# Substitutions in a nanobody against a Campylobacter DUF7768 protein

An arginine projects from a helix of the target, a DUF7768 domain-containing protein from unclassified Campylobacter, and meets acidic side chains of the starting nanobody. Around it lies a largely helical site that mixes charged and hydrophobic residues. Nothing here is measured in a lab: the structures are predictions, and each effect is judged from the computed interface.

Target sequence (possibly one domain of the protein): MKNVKRIYVCSPYTALKEFGDNVVRLYALKALKSANAFYADDRVELFSPVLTNMYTCEHLSHDEAMQICFAQLRSCDELFIGGELRTTFFSKGITMEYKFAKEQGVPVVFEDEIFKRFYEKEVSHAKA

Starting nanobody: EVQLVESGGGLVQAGGSLRLSCVASGITLEDSALAWYRQPPGNERDWVATIYEDLTSYADSVKGRFTVSRDNAKNTLYLQMNSLEPEDTATYYCWDGFRDIWGQGTLVTVSS

In silico complex, binder last:
Amino acid sequence: MKNVKRIYVCSPYTALKEFGDNVVRLYALKALKSANAFYADDRVELFSPVLTNMYTCEHLSHDEAMQICFAQLRSCDELFIGGELRTTFFSKGITMEYKFAKEQGVPVVFEDEIFKRFYEKEVSHAKA
Amino acid sequence: EVQLVESGGGLVQAGGSLRLSCVASGITLEDSALAWYRQPPGNERDWVATIYEDLTSYADSVKGRFTVSRDNAKNTLYLQMNSLEPEDTATYYCWDGFRDIWGQGTLVTVSS
């Protein structure tokens, strides 16, 4: 029996919040569908921090909510970045998750080479 | 000052071809991540294709039919659309990803 990997599936939250919870959920579902297609031949558990946390962390500060997300990310085997291009490129939350995963040694997996090059060239270097 | 201007849209029969252009002024498109999006009537703006350095990527619905390219000397992004289908009917927008700016759009109508 193959080991089941737990995949932290990033999706945008802050930039979409002004359009309502339904839009935030829609983009989280789009990200999950992208991950499902990407991992189609693998045995995986897909985990959406946005869908899991959006209703249970409303009373927390941004920093407190991010610490919960980071604890969840540390328990996952991989971080997946994909989904809608524009909202992903400008997501501060996804950028923070990417940097945390790199610091903690959680492998980062990208939907395609465009996402990979953007994060590795443009996001990582801006940190330095 | 800074503008992206799309052109090349129009009415075309199914199976036909169109080439869209996006000309930039006030900025240089070289080394940016550039994309085409489209907005079908009454729907959300959806990603179509991206070009970034030597890399290109396409939505599944357009793979094999559409080709994104750019001409740095003309400061222009292109979208070659072949084998057009009625479902390709939309307003097409170019997007400069590093600057997060959009053109005004160009309408493509594909009739059966």

Numbering is sequential along each chain, rather than by an antibody scheme. The arginine is target R117. Each variant is compared with the parent sequence, the best design up to that point.

## S57L

Binder S57, in CDR2, hydrogen-bonds to target D112. With leucine here, predicted affinity is much lower. L57 rests against target D112 and I114 without that bond. Binder W95 gains target F89, but binder T50 loses I114 and binder Y52 loses F118 and its hydrogen bond to E122. The larger side chain probably displaces the loop.

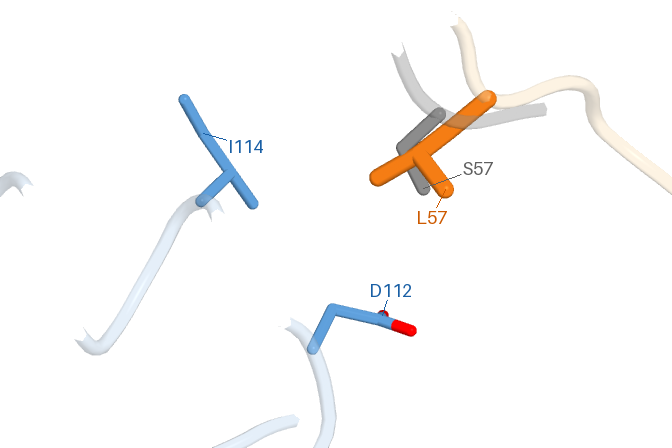
S57L beside target D112 and I114, with the old side chain gray, the new one orange and target residues blue. Each close-up shows one of several predicted models, with close polar atoms joined by dashes; only those that persist from model to model count as bonds in the text.

## R99T

In CDR3, binder R99 has no consistent contact with the target. The threonine variant is expected to be a stronger binder and becomes the parent sequence. T99 only grazes target F90, while binder W95 gains target F89. Removing a positive charge from a loop that faces target R86 may help.

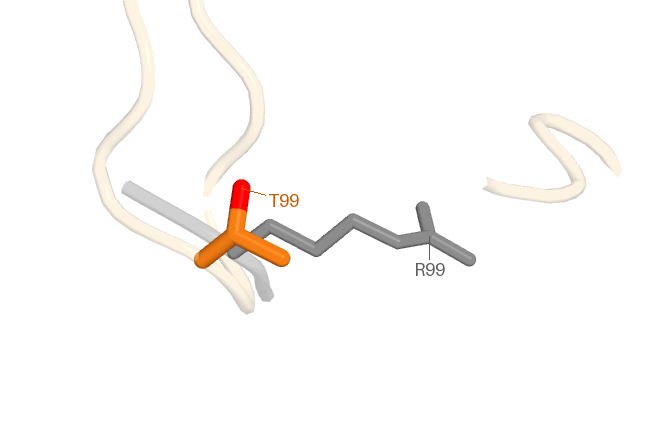
R99T, with no target residue close enough to be drawn.

## G97Y

Binder G97, also in CDR3, brushes target F89 and F90. Tyrosine makes a variant that is predicted to bind far more weakly. It cannot be placed reliably on the target, so contacts do not explain why this parent sequence takes the ring poorly.

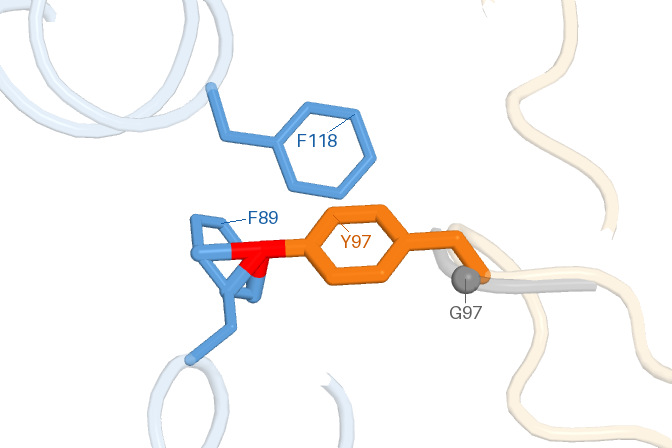
G97Y with target F89 and F118.

## F98Y

The ring of binder F98, in CDR3, lies against target F118 and E122. Adding a hydroxyl lowers predicted affinity. Y98 keeps E122 but loses F118, suggesting that the more polar ring settles less well here.

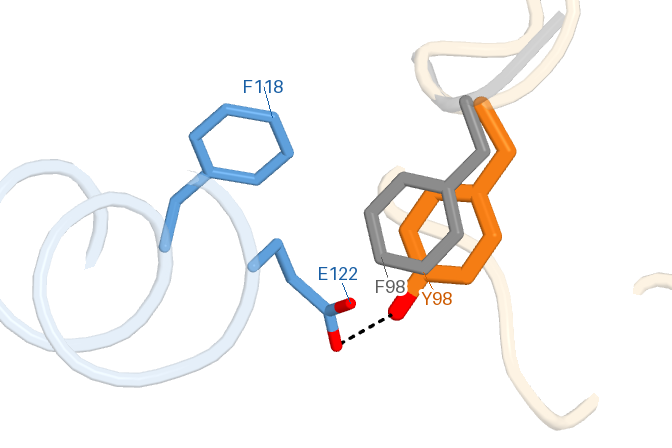
F98Y with target F118 and E122.

## Y52R

Binder Y52, in CDR2, covers target I114, R117 and F118 and hydrogen-bonds to E122. The arginine variant is expected to be a much weaker binder. Its modelled position is uncertain. Losing the ring is the likely cause, perhaps compounded by a positive charge near target R117 and K121.

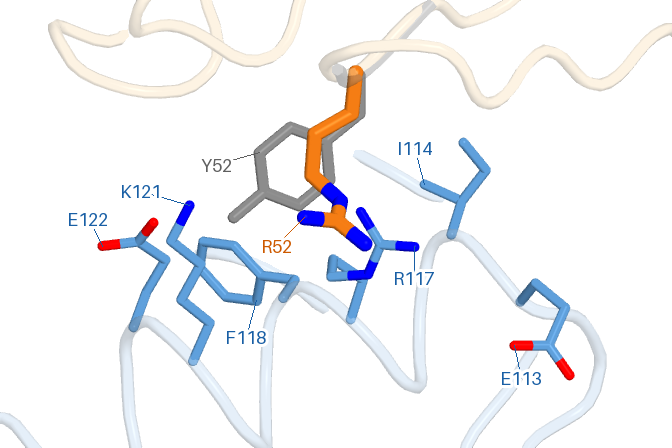
Y52R laid onto the earlier design's pose, with target E113, I114, R117, F118, K121 and E122.

## S57D

Aspartate replaces binder S57, the hydrogen-bond partner of target D112. Predicted affinity falls sharply, and no dependable binding arrangement emerges. Aspartate is larger than serine and may also be repelled by D112.

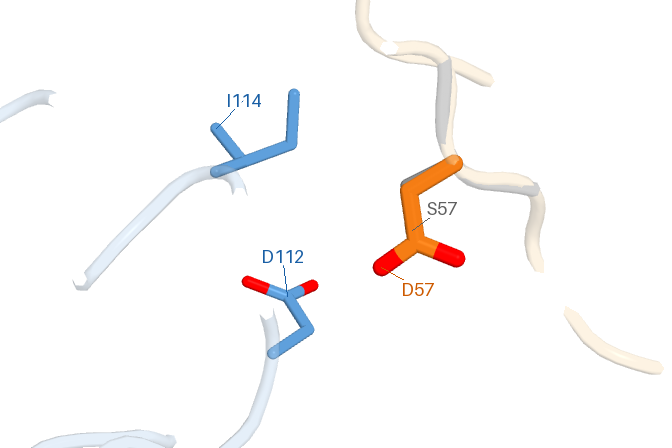
S57D laid onto the earlier design's pose, with target D112 and I114.

## Y52Q

Glutamine takes the place of binder Y52, which touches target I114, R117, F118 and E122. This variant is predicted to bind much more weakly and has no trustworthy placement. Glutamine is neutral and can hydrogen-bond, so the loss shared with Y52R points to the aromatic surface.

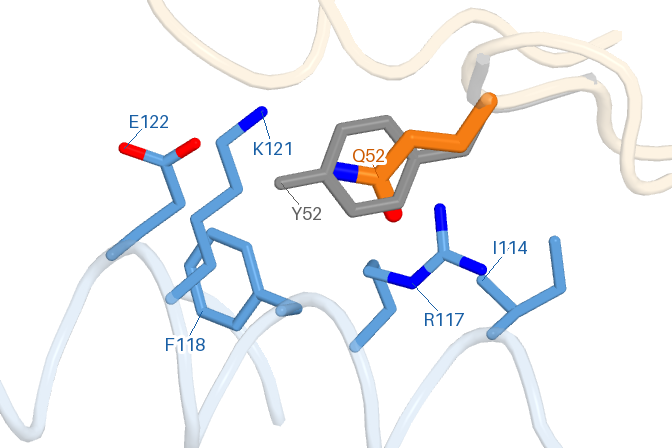
Y52Q laid onto the earlier design's pose, with target I114, R117, F118, K121 and E122.

## A33L

Binder A33, in CDR1, only just reaches target F89. With leucine, the nanobody is predicted to bind more tightly, and the substitution joins R99T in the parent sequence. L33 sits against target F89 and F118, probably filling hydrophobic space that alanine leaves open. The gain comes even though binder W95 gives up F89 and binder S57 loses its hydrogen bond to target D112.

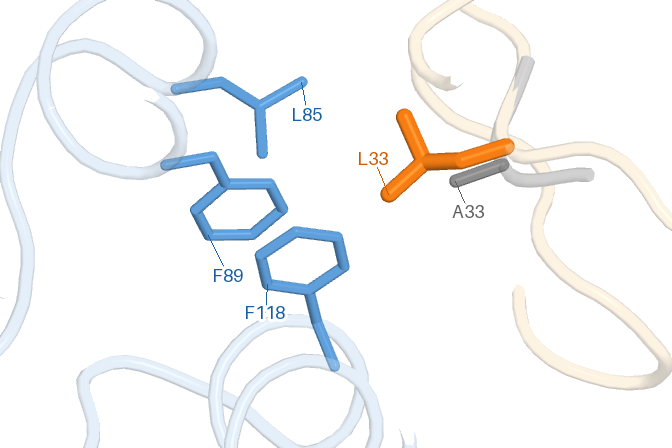
A33L with target L85, F89 and F118.

## E53N

In CDR2, binder E53 forms salt bridges with target R117 and K121. Predicted affinity is far lower with asparagine. Shorter and uncharged, N53 makes no lasting contact, and binder Y52 loses its hydrogen bond to target E122. The glutamate seems both to pair with the basic residues and to steady its neighbor.

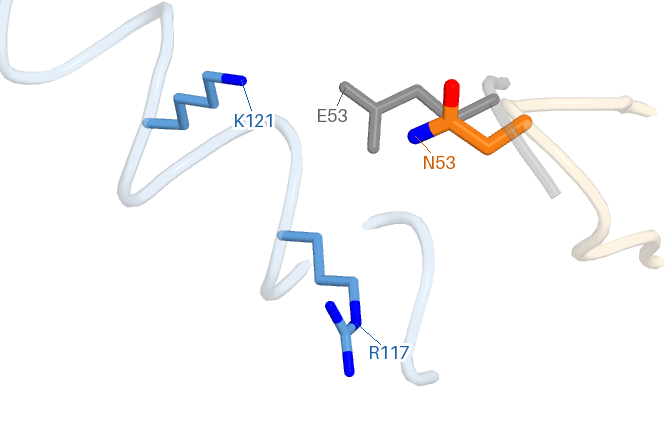
E53N with target R117 and K121.

## D54Y

Binder D54, next along CDR2, also forms a salt bridge with target R117. The tyrosine variant is expected to be a weaker binder. Y54 finds no regular partner, so the charge pair goes unreplaced. The smaller penalty suggests that this acid matters less than binder E53.

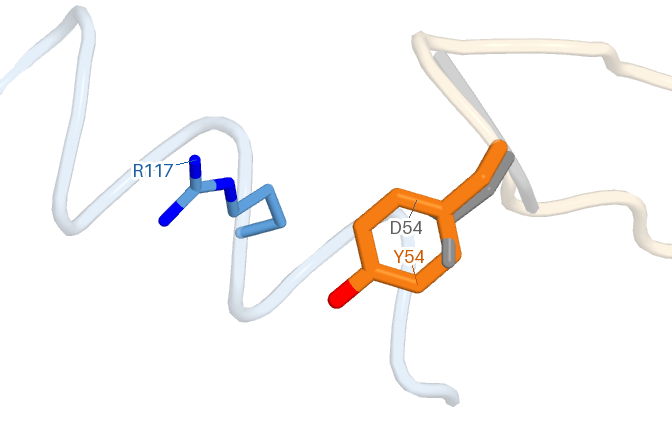
D54Y with target R117.

## T56V

Binder T56, in CDR2, makes marginal contact with target I114. Valine leaves predicted affinity essentially unchanged, and the parent sequence keeps threonine. The similarly shaped V56 touches I114 just as lightly, so the hydroxyl appears to contribute little.

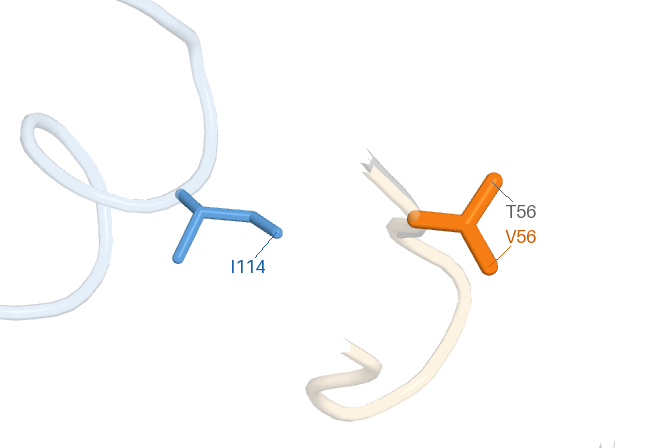
T56V with target I114.

## S57I

Binder S57 now only skims target D112 and I114. With isoleucine, the design is predicted to bind far more weakly, and its position on the target is unresolved. Since the parent sequence already lacks the D112 hydrogen bond, limited room best explains the results for leucine, aspartate and isoleucine together.

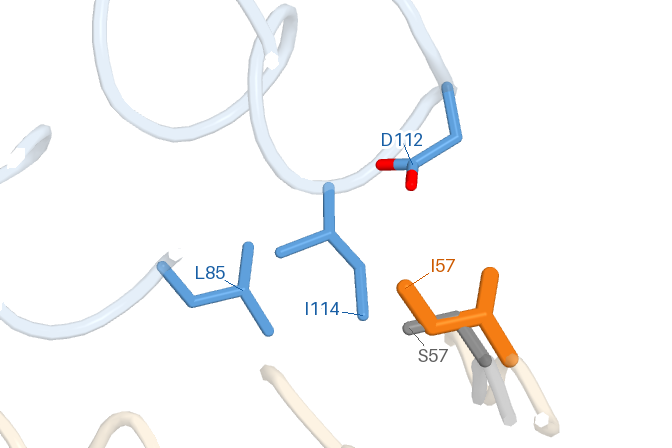
S57I with target L85, D112 and I114.

## W95I

Binder W95, in CDR3, spans target L85, R86 and F90. Isoleucine gives what is expected to be a much weaker binder, with no well-defined complex. A compact aliphatic side chain probably cannot cover the surface that the broad indole does.

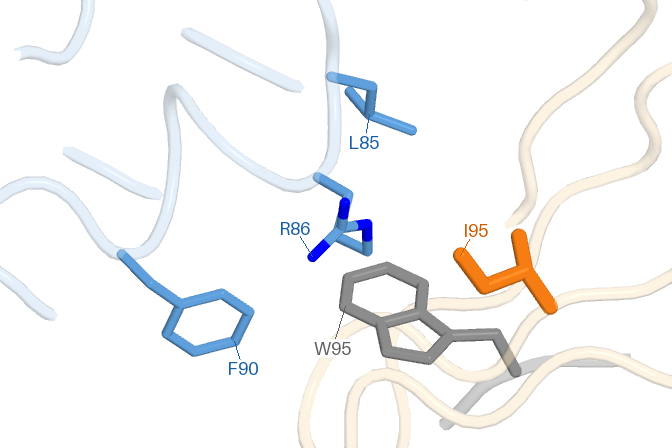
W95I with target L85, R86 and F90.

## W95F

Phenylalanine puts a smaller ring in place of binder W95, which rests on target L85, R86 and F90. Predicted affinity is much lower. F95 retains only R86, while binder W47 loses target L85 and binder D100 loses target F90. Binder S57 regains its bond to target D112, but that does not compensate. Tryptophan's size appears to matter as well as its aromaticity.

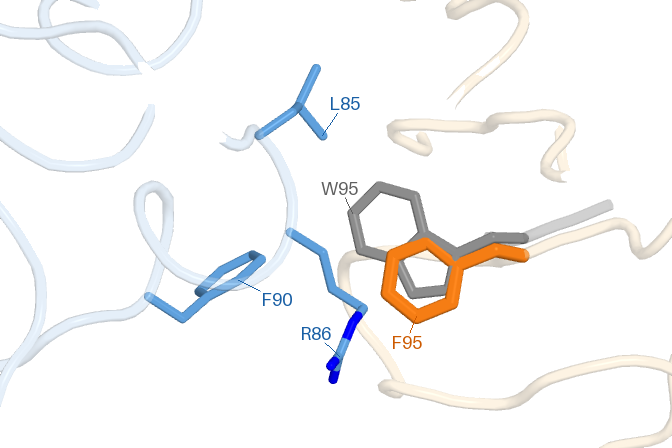
W95F with target L85, R86 and F90.

## D100G

Binder D100, in CDR3, forms a salt bridge with target R86 and leans on F90. The glycine variant is predicted to bind more weakly. G100 holds neither contact, and binder W47 loses target L85. New contacts from binder F98 to target F90 and binder E53 to target K121 apparently cannot offset these losses.

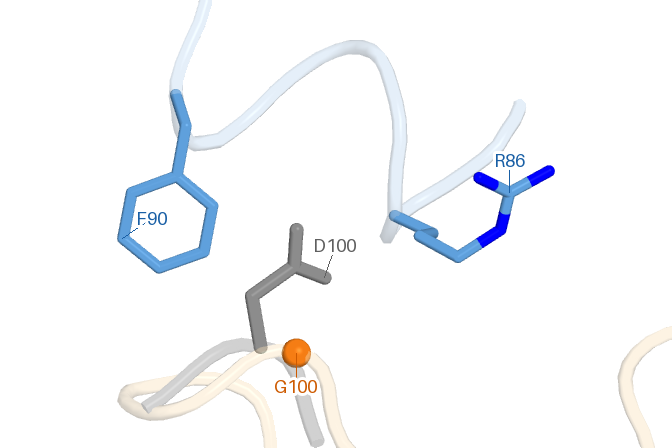
D100G with target R86 and F90.

## G97Y with L33 present

Tyrosine again replaces binder G97, which now grazes only target F90. Predicted affinity is higher, and the substitution is kept. Y97 nestles against target F89, F90 and F118. Binder Y52 adds close contact with target E122 and lets go of I114, binder E53 settles against target K121, and binder F98 loses target F118.

This parent sequence differs from the one in the earlier G97Y variant only by A33L. The leucine touches F89 and F118 too, so it may complete a hydrophobic cluster that holds the tyrosine in place.

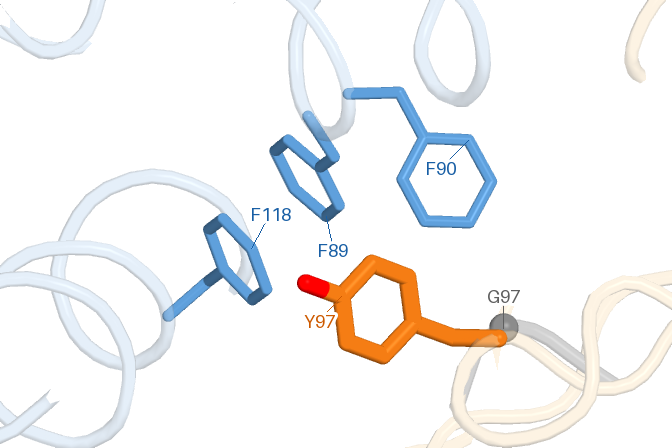
G97Y with target F89, F90 and F118.

## The resulting design

The best design overall carries A33L, G97Y and R99T. It is expected to be a much stronger binder than the starting nanobody, and its interface is predicted with confidence.

Final nanobody: EVQLVESGGGLVQAGGSLRLSCVASGITLEDSLLAWYRQPPGNERDWVATIYEDLTSYADSVKGRFTVSRDNAKNTLYLQMNSLEPEDTATYYCWDYFTDIWGQGTLVTVSS

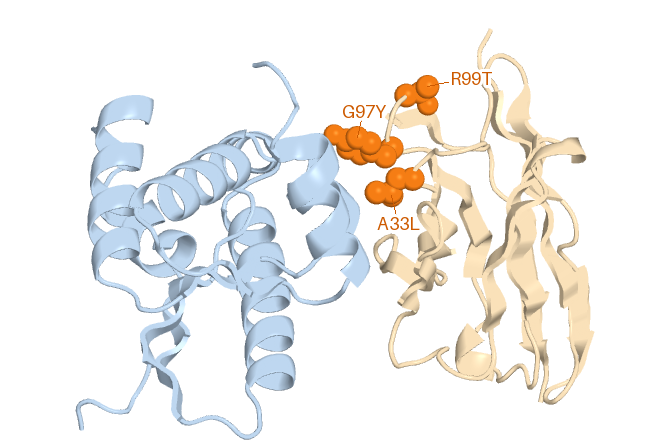
The whole final complex, with the target pale blue, the binder pale orange and the side chains that differ from the start as orange spheres.

## What the predictions favor

The predictions favor hydrophobic coverage of target L85, F89, F90 and F118. On the binder, that means tryptophan at 95, leucine at 33 and tyrosine at 97, the last helping only with L33 present. Binder Y52 supplies a ring over target R117 and F118 and a hydrogen bond to E122, and phenylalanine is preferred to tyrosine at binder position 98.

The target's basic residues call for acids: binder E53 for R117 and K121, D54 for R117, and D100 for R86. Binder position 57 favors small serine, 99 prefers threonine to arginine, and 56 accepts threonine or valine. Binder Y37, W47, T50, L55 and W102 also contact the target, but their importance is untested.

On the binder, the predictions argue against enlarging S57, shrinking W95, removing the ring of Y52 or neutralizing the interface acids, especially E53.